# Shaping a nanobody against acylphosphatase

A loop leucine, ringed by binder side chains, stood out in this site on acylphosphatase from Acidobacteriota. Every structure and binding effect described here was computed, not measured.

Target: MNIARRFFISGEVQGVGYRFFAQRAAARHQITGYVRNLPDGRVEVWAEGMPANIEGFKKDLATGPRLAIVEKIEEVAVEPTGQYTSFLIER

Starting nanobody: QLQLVESGGGLVQAGGSLRLSCTASGSAGAMGWFRQGPGKEREFVAVISIASGRTYYVDSVKGRFTISRDNAKNTLYLQMNSLKSEDTAVYYCAAAFEGYGDTAYWGKGTRVTVSS

This is the structural model for those sequences.
């Protein structure tokens, strides 16, 4: 029943607390996985959870923290790994 | 270390101009302006990314307001031209800092009143 999604978030999203925002949102929606900054300025999110929870989480990712500007979210369906017990901030 | 102090508010006639200033301590990833009108929730006005220098505005102020930053003075500005009565609000400076979670830091606000 769990699905997995890989999100790529574009805009002014690094240095504005986005990774911590994503971690808090993941806890609210019971999402496991990770978030990290990419060298190209995007943020990458790996999310595993129930379909309805993934949809709620995606809406929060599109908003971001108060000073972030989210311009685009790319979404890729992937296979859930079952390897994550929490939602981690990566380097 | 995370102090934000706004200034520059006041009473102005419609069509007039004001410049708001905000002095910040510490290093921010982004700084911006929000406003709260009478009986309304605080709304986004403008933001500047410190790293990229890119600016973003709410549609209702595009072409009228300009956000800028003086890096040497660590000061954020909002130049407000062609003011309308609907711009009447308390204006808040805000900043996001790397390593301080997802919390924005806020000044105490400066009041702008636009009379017709």
């Amino acid at each position: 029943m769990n699905i997995a999604r890989r999100f790529f978030i574009s805009g002014e999203v690094q240095g504005v607390g986005y990774r911590f925002f994503a971690q808090r949102a993941a806890a609210r929606h019971q999402i496991t996985g990770y978030v990290r900054n990419l060298p190209d300025g995007r943020v990458e999110v790996w999310a595993e959870g129930m379909p309805a929870n993934i949809e709620g989480f995606k809406k929060d990712l599109a908003t971001g923290p108060r000073l972030a500007i989210v311009e685009k979210i790319e979404e890729v369906a992937v296979e859930p790994t079952g390897q994550y017990t929490s939602f981690l901030i990566e380097r | 270390q995370l102090q934000l102090v706004e200034s520059g508010g006041g009473l102005v006639q419609a069509g007039g101009s004001l410049r708001l200033s905000c002095t910040a301590s510490g290093s921010a990833g982004a700084m911006g302006w929000f406003r709260q009108g009478p009986g309304k929730e605080r709304e986004f006005v403008a933001v500047i990314s410190i790293a990229s220098g890119r600016t973003y505005y709410v549609d209702s102020v595009k072409g009228r307001f300009t956000i800028s930053r003086d890096n040497a003075k660590n000061t954020l500005y909002l130049q407000m031209n062609s003011l309308k009565s609907e711009d009447t609000a308390v204006y808040y400076c805000a900043a996001a800092f790397e390593g301080y979670g997802d919390t924005a830091y806020w000044g105490k606000g400066t009041r702008v009143t636009v009379s017709s």

Numbering runs sequentially along each chain. The leucine was the target's Leu67, in a site that also included Val16, Ile69 and the charged Glu12, Arg19 and Arg66. Each trial made one replacement in the best design so far, and only replacements predicted to improve binding were carried forward.

## 1. Valine 47 to tryptophan

The binder's Val47 rested against the target's Ile69. Tryptophan likely made the nanobody a far looser binder than the starting design. No reliable pose emerged, perhaps because the large indole ring did not fit.

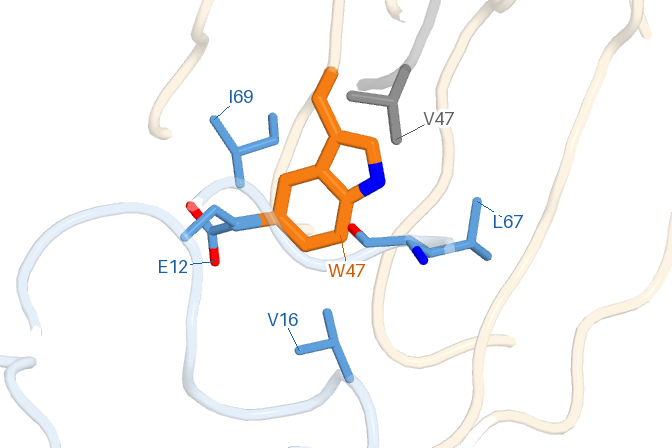
Valine 47 (gray) to tryptophan (orange), with target Glu12, Val16, Leu67 and Ile69 (blue). Dashes in these pictures mark polar contacts in a single prediction; the text goes by what most predictions agree on, which may be fewer bonds.

## 2. Glycine 29 to aspartate

The binder's Gly29 grazed the target's Gly15 and Val16. With aspartate here, it was predicted to bind far less strongly. Its placement became uncertain; a carboxylate may have been costly beside these uncharged residues, or the loop may have needed glycine's flexibility.

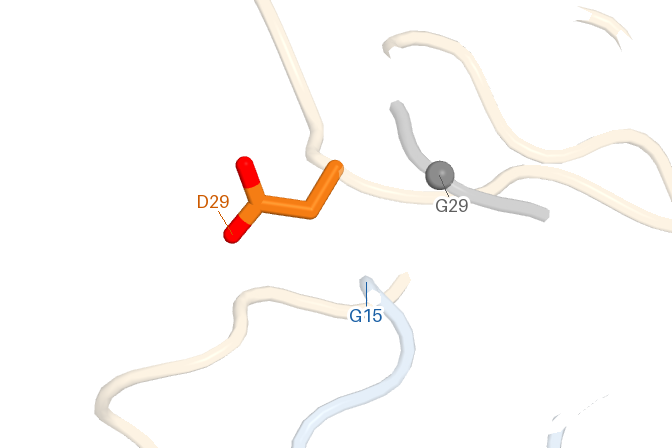
Glycine 29 to aspartate, with target Gly15.

## 3. Glycine 32 to phenylalanine

The binder's Gly32 lay just within reach of the target's Leu67. The phenylalanine variant was expected to bind far more weakly than the best design so far. It found no convincing pose, suggesting that the ring took space the leucine needed.

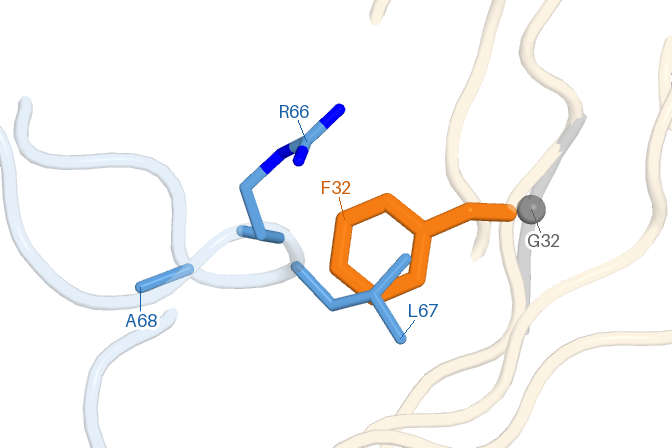
Glycine 32 to phenylalanine, overlaid on the earlier pose, with target Arg66, Leu67 and Ala68.

## 4. Glycine 32 to leucine

The same glycine, beside the target's Leu67, next became leucine. This likely made a far looser binder. Again the complex was poorly defined. With aromatic and aliphatic groups faring alike, bulk itself seemed the problem.

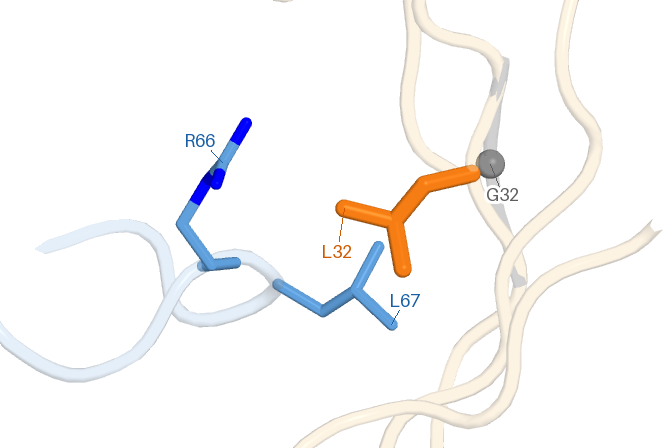
Glycine 32 to leucine, overlaid on the earlier pose, with target Arg66 and Leu67.

## 5. Alanine 94 to asparagine

The binder's Ala94 sat against the target's Leu67. Given asparagine, the nanobody was predicted to bind about as strongly. Asn94 kept that contact, so modest growth appeared tolerable, although elsewhere the binder lost interactions with target Glu12, Phe20 and Arg24.

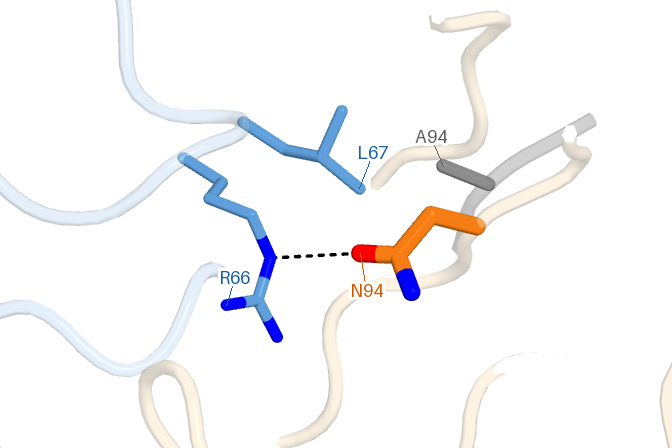
Alanine 94 to asparagine, with target Arg66 and Leu67.

## 6. Serine 49 to alanine

The binder's Ser49 touched and hydrogen-bonded to the target's Glu12. The alanine variant was expected to bind about as tightly. Ala49 still met the glutamate without the bond, implying that the hydroxyl added little.

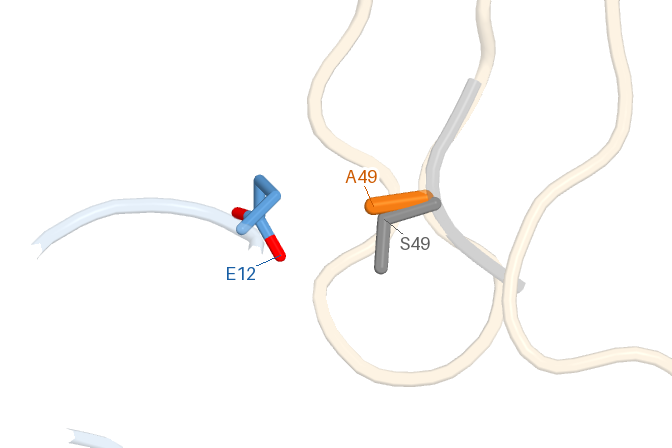
Serine 49 to alanine, with target Glu12.

## 7. Serine 52 to asparagine

The binder's Ser52 also hydrogen-bonded to the target's Glu12. Asparagine likely made the nanobody a looser binder. There was no dependable pose to explain why, though the amide may have suited the local geometry poorly.

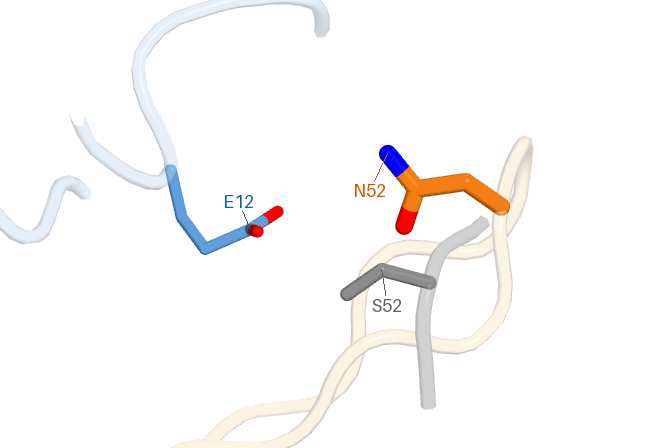
Serine 52 to asparagine, with target Glu12.

## 8. Aspartate 102 to serine

The binder's Asp102 lay against the target's helical Phe20 and Phe21 and formed a salt bridge with Arg24. With serine instead, predicted binding stayed about as strong. Ser102 kept only the Phe21 contact. The bridge was probably worth little, as is common where water competes for the charges.

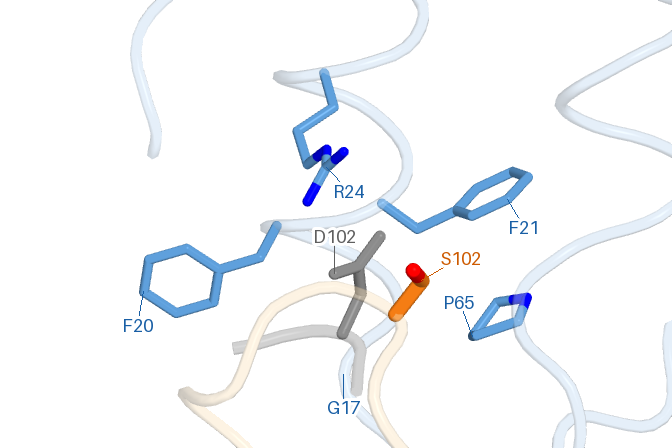
Aspartate 102 to serine, with target Phe20, Phe21 and Arg24.

## 9. Serine 52 to arginine

Arginine replaced the binder's Ser52, a hydrogen-bond partner of the target's Glu12. This variant was expected to bind about as tightly as the best design so far. Arg52 formed a salt bridge with that glutamate, a gain perhaps offset by the cost of immobilizing a long side chain.

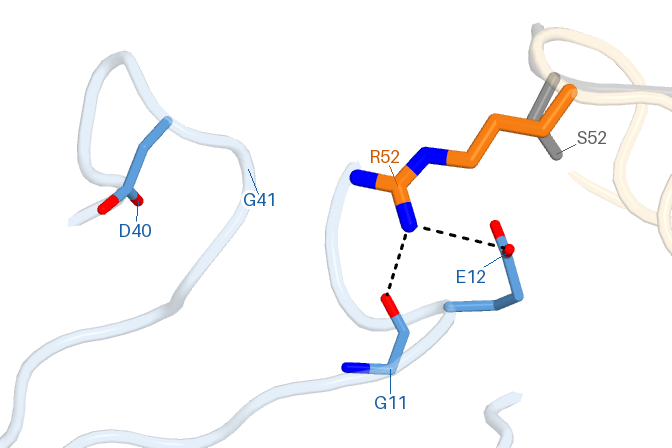
Serine 52 to arginine, with target Gly11, Glu12, Asp40 and Gly41.

## 10. Alanine 94 to lysine

The binder's Ala94, in contact with the target's Leu67, became lysine. The replacement likely loosened binding. The nanobody could not be placed reliably; a long, charged side chain plausibly fitted badly between the target's leucine and its positive Arg66.

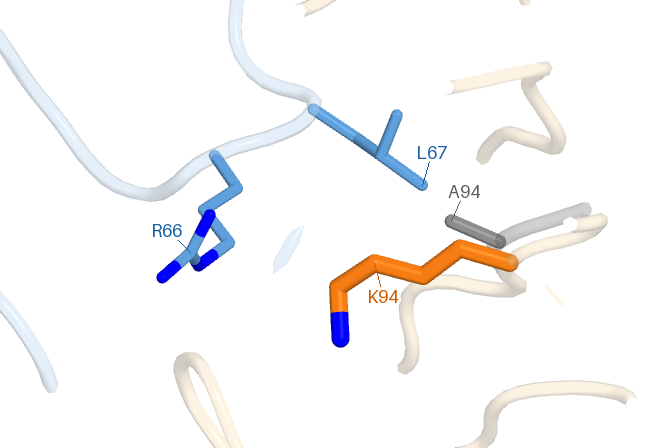
Alanine 94 to lysine, with target Arg66 and Leu67.

## 11. Alanine 30 to tryptophan

The binder's Ala30 brushed the target's Val16 and Leu67. Carrying tryptophan, the nanobody was predicted to bind far less strongly. No trustworthy pose remained, possibly because the ring held the two surfaces apart.

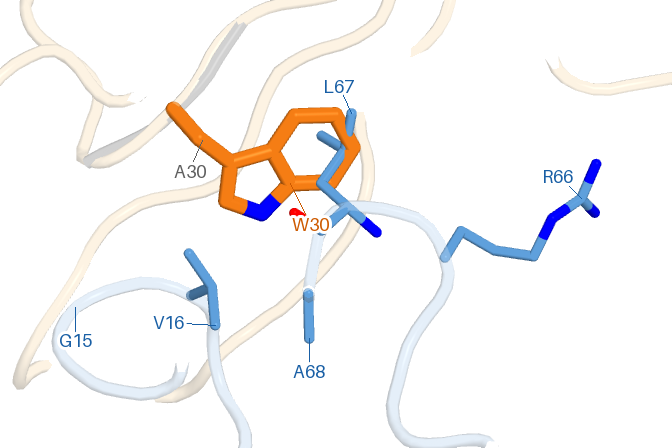
Alanine 30 to tryptophan, overlaid on the earlier pose, with target Val16, Arg66 and Leu67.

## 12. Glycine 101 to isoleucine

The binder's Gly101 skimmed the target's Gly17 and Phe20. The isoleucine variant was expected to bind more weakly. Ile101 only grazed target Arg24. Elsewhere, binder Glu98 gained a hydrogen bond to target Asn37, but a bond to target Glu12 and a contact with Phe20 disappeared. The branched residue may have distorted the loop.

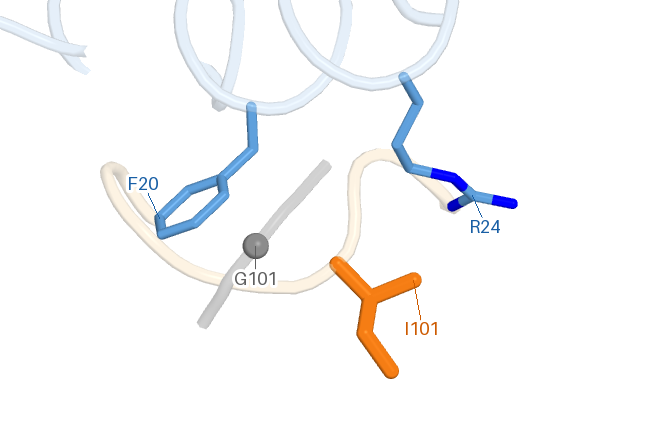
Glycine 101 to isoleucine, with target Phe20 and Arg24.

## 13. Serine 49 to phenylalanine

The binder's Ser49 contacted only the target's Glu12. Phenylalanine likely made the nanobody a tighter binder, and it was carried forward. The ring reached target Glu12, Val16, Leu67, Ala68 and Ile69, while binder Ala30 settled against Leu67. Covering this largely hydrophobic patch apparently outweighed losing the hydrogen bonds from binder positions 49 and 56 to the glutamate. Alanine had already hinted that the serine's hydroxyl was dispensable.

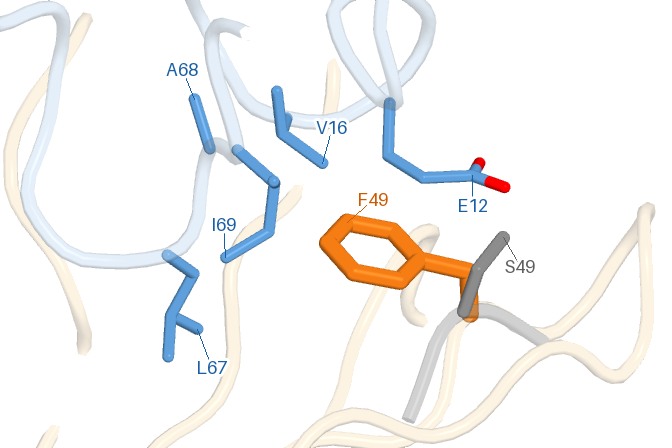
Serine 49 to phenylalanine, with target Glu12, Val16, Leu67, Ala68 and Ile69.

## 14. Alanine 104 to glutamate

The binder's Ala104 scarcely reached the target's Arg66. With glutamate, the design was predicted to bind more strongly, so the replacement joined Phe49. Glu104 lay against the arginine and formed a salt bridge, the probable source of the gain. Neighboring contacts shifted too: binder Asp102 let go of the target helix, binder Thr103 met target Gly17 and Phe20, and binder Glu98 hydrogen-bonded to the backbone of target Val16.

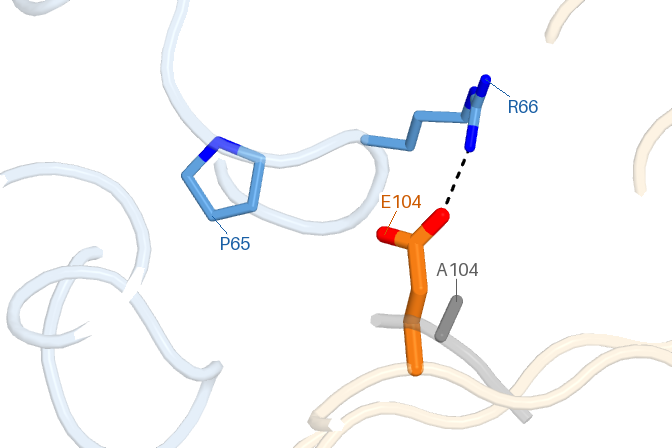
Alanine 104 to glutamate, with target Pro65 and Arg66.

## 15. Phenylalanine 49 to tyrosine

The binder's Phe49 spanned the target's Glu12, Val16 and Leu67 through Ile69. The tyrosine variant was expected to bind more weakly than the best design so far. Tyr49 hydrogen-bonded to the backbone of target Leu67 but no longer packed against that residue or Ala68, and nearby bonds to target Glu12 and Glu71 were rearranged or lost. Accommodating the hydroxyl may have displaced the ring.

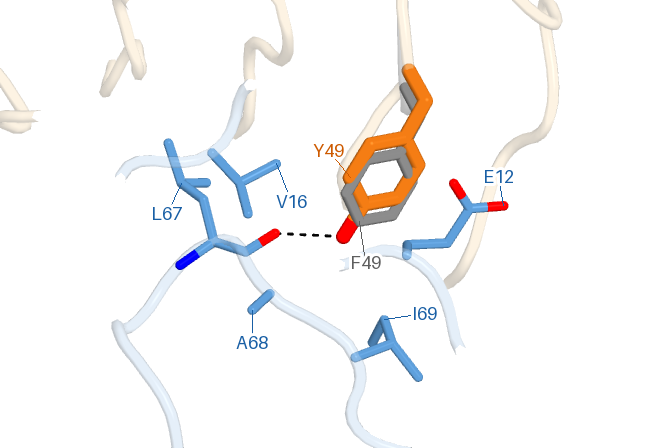
Phenylalanine 49 to tyrosine, with target Glu12, Val16, Leu67, Ala68 and Ile69.

## 16. Phenylalanine 97 to serine

The binder's Phe97 made glancing contact with the target's Gly15, Val16 and Gly17. Serine likely made a tighter binder and was kept alongside Phe49 and Glu104. Ser97 itself had no lasting target contact. Binder Glu98 came against target Gly17 while losing its bond to Val16, and binder Arg42 approached the like-charged target Arg66. These contacts did not clearly explain the gain.

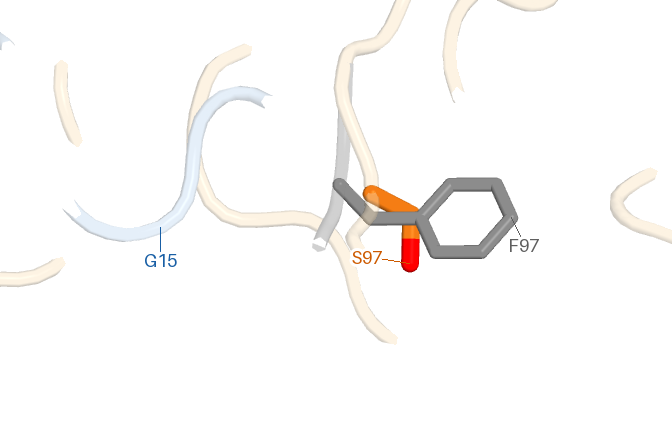
Phenylalanine 97 to serine, with target Gly15.

## 17. Alanine 94 to methionine

The binder's Ala94 still rested on the target's Leu67. With methionine there, the design was predicted to bind less strongly, so alanine stayed. Met94 touched both target Arg66 and Leu67, but binder Phe49 lost target Ala68 and binder Tyr56 lost its hydrogen bond to target Glu71. The longer side chain may have bought local contact at the expense of the wider fit.

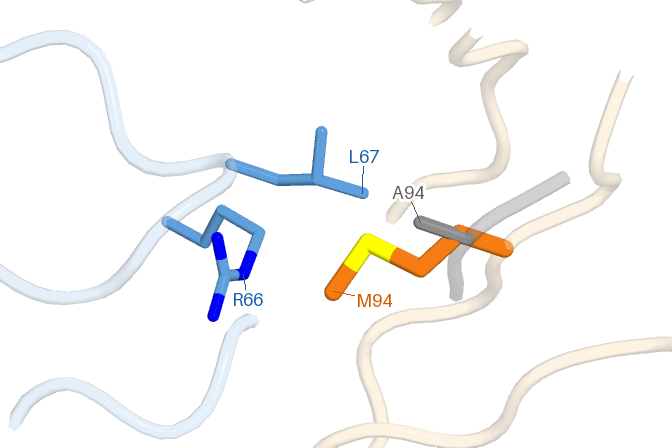
Alanine 94 to methionine, with target Arg66 and Leu67.

## The resulting design

The best design overall combined serine 49 to phenylalanine, alanine 104 to glutamate and phenylalanine 97 to serine. It was predicted to bind far more tightly than the start, with a confidently modelled interface.

Final nanobody: QLQLVESGGGLVQAGGSLRLSCTASGSAGAMGWFRQGPGKEREFVAVIFIASGRTYYVDSVKGRFTISRDNAKNTLYLQMNSLKSEDTAVYYCAAASEGYGDTEYWGKGTRVTVSS

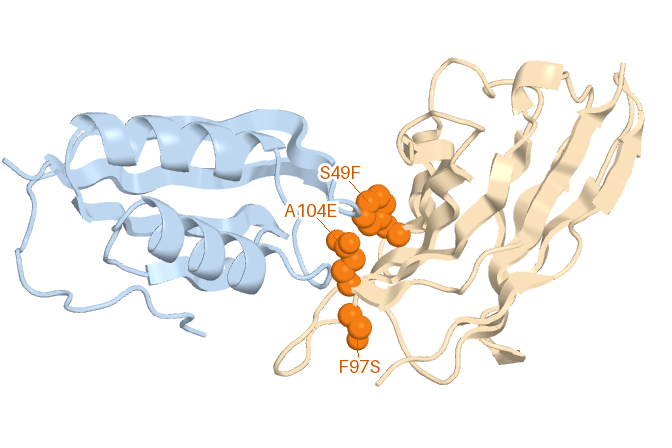
The final complex, with the target pale blue, the binder pale orange and the replaced side chains as orange spheres.

## What this target wanted

The predictions favored a close hydrophobic fit around the target's Leu67, supplied by binder Phe34, Val47, Ala94, Ala96 and Phe49, whose plain aromatic ring also covered target Val16 and Ile69.

Around that core, they favored complementary polar groups. Binder Glu104 paired with target Arg66, which also lay against binder Phe34 and Trp106, and binder Glu98 paired with target Arg19. Binder Ser52, Arg54 and Tyr56 served the acidic patch of target Glu12 and Glu71. Serine was preferred to phenylalanine at binder position 97, and the salt bridge to target Arg24 appeared optional.

On the binder, the predictions argued against bulk at positions 30, 32, 47 and 101, long side chains at 94, aspartate at 29, asparagine at 52 and a hydroxyl on the ring at 49.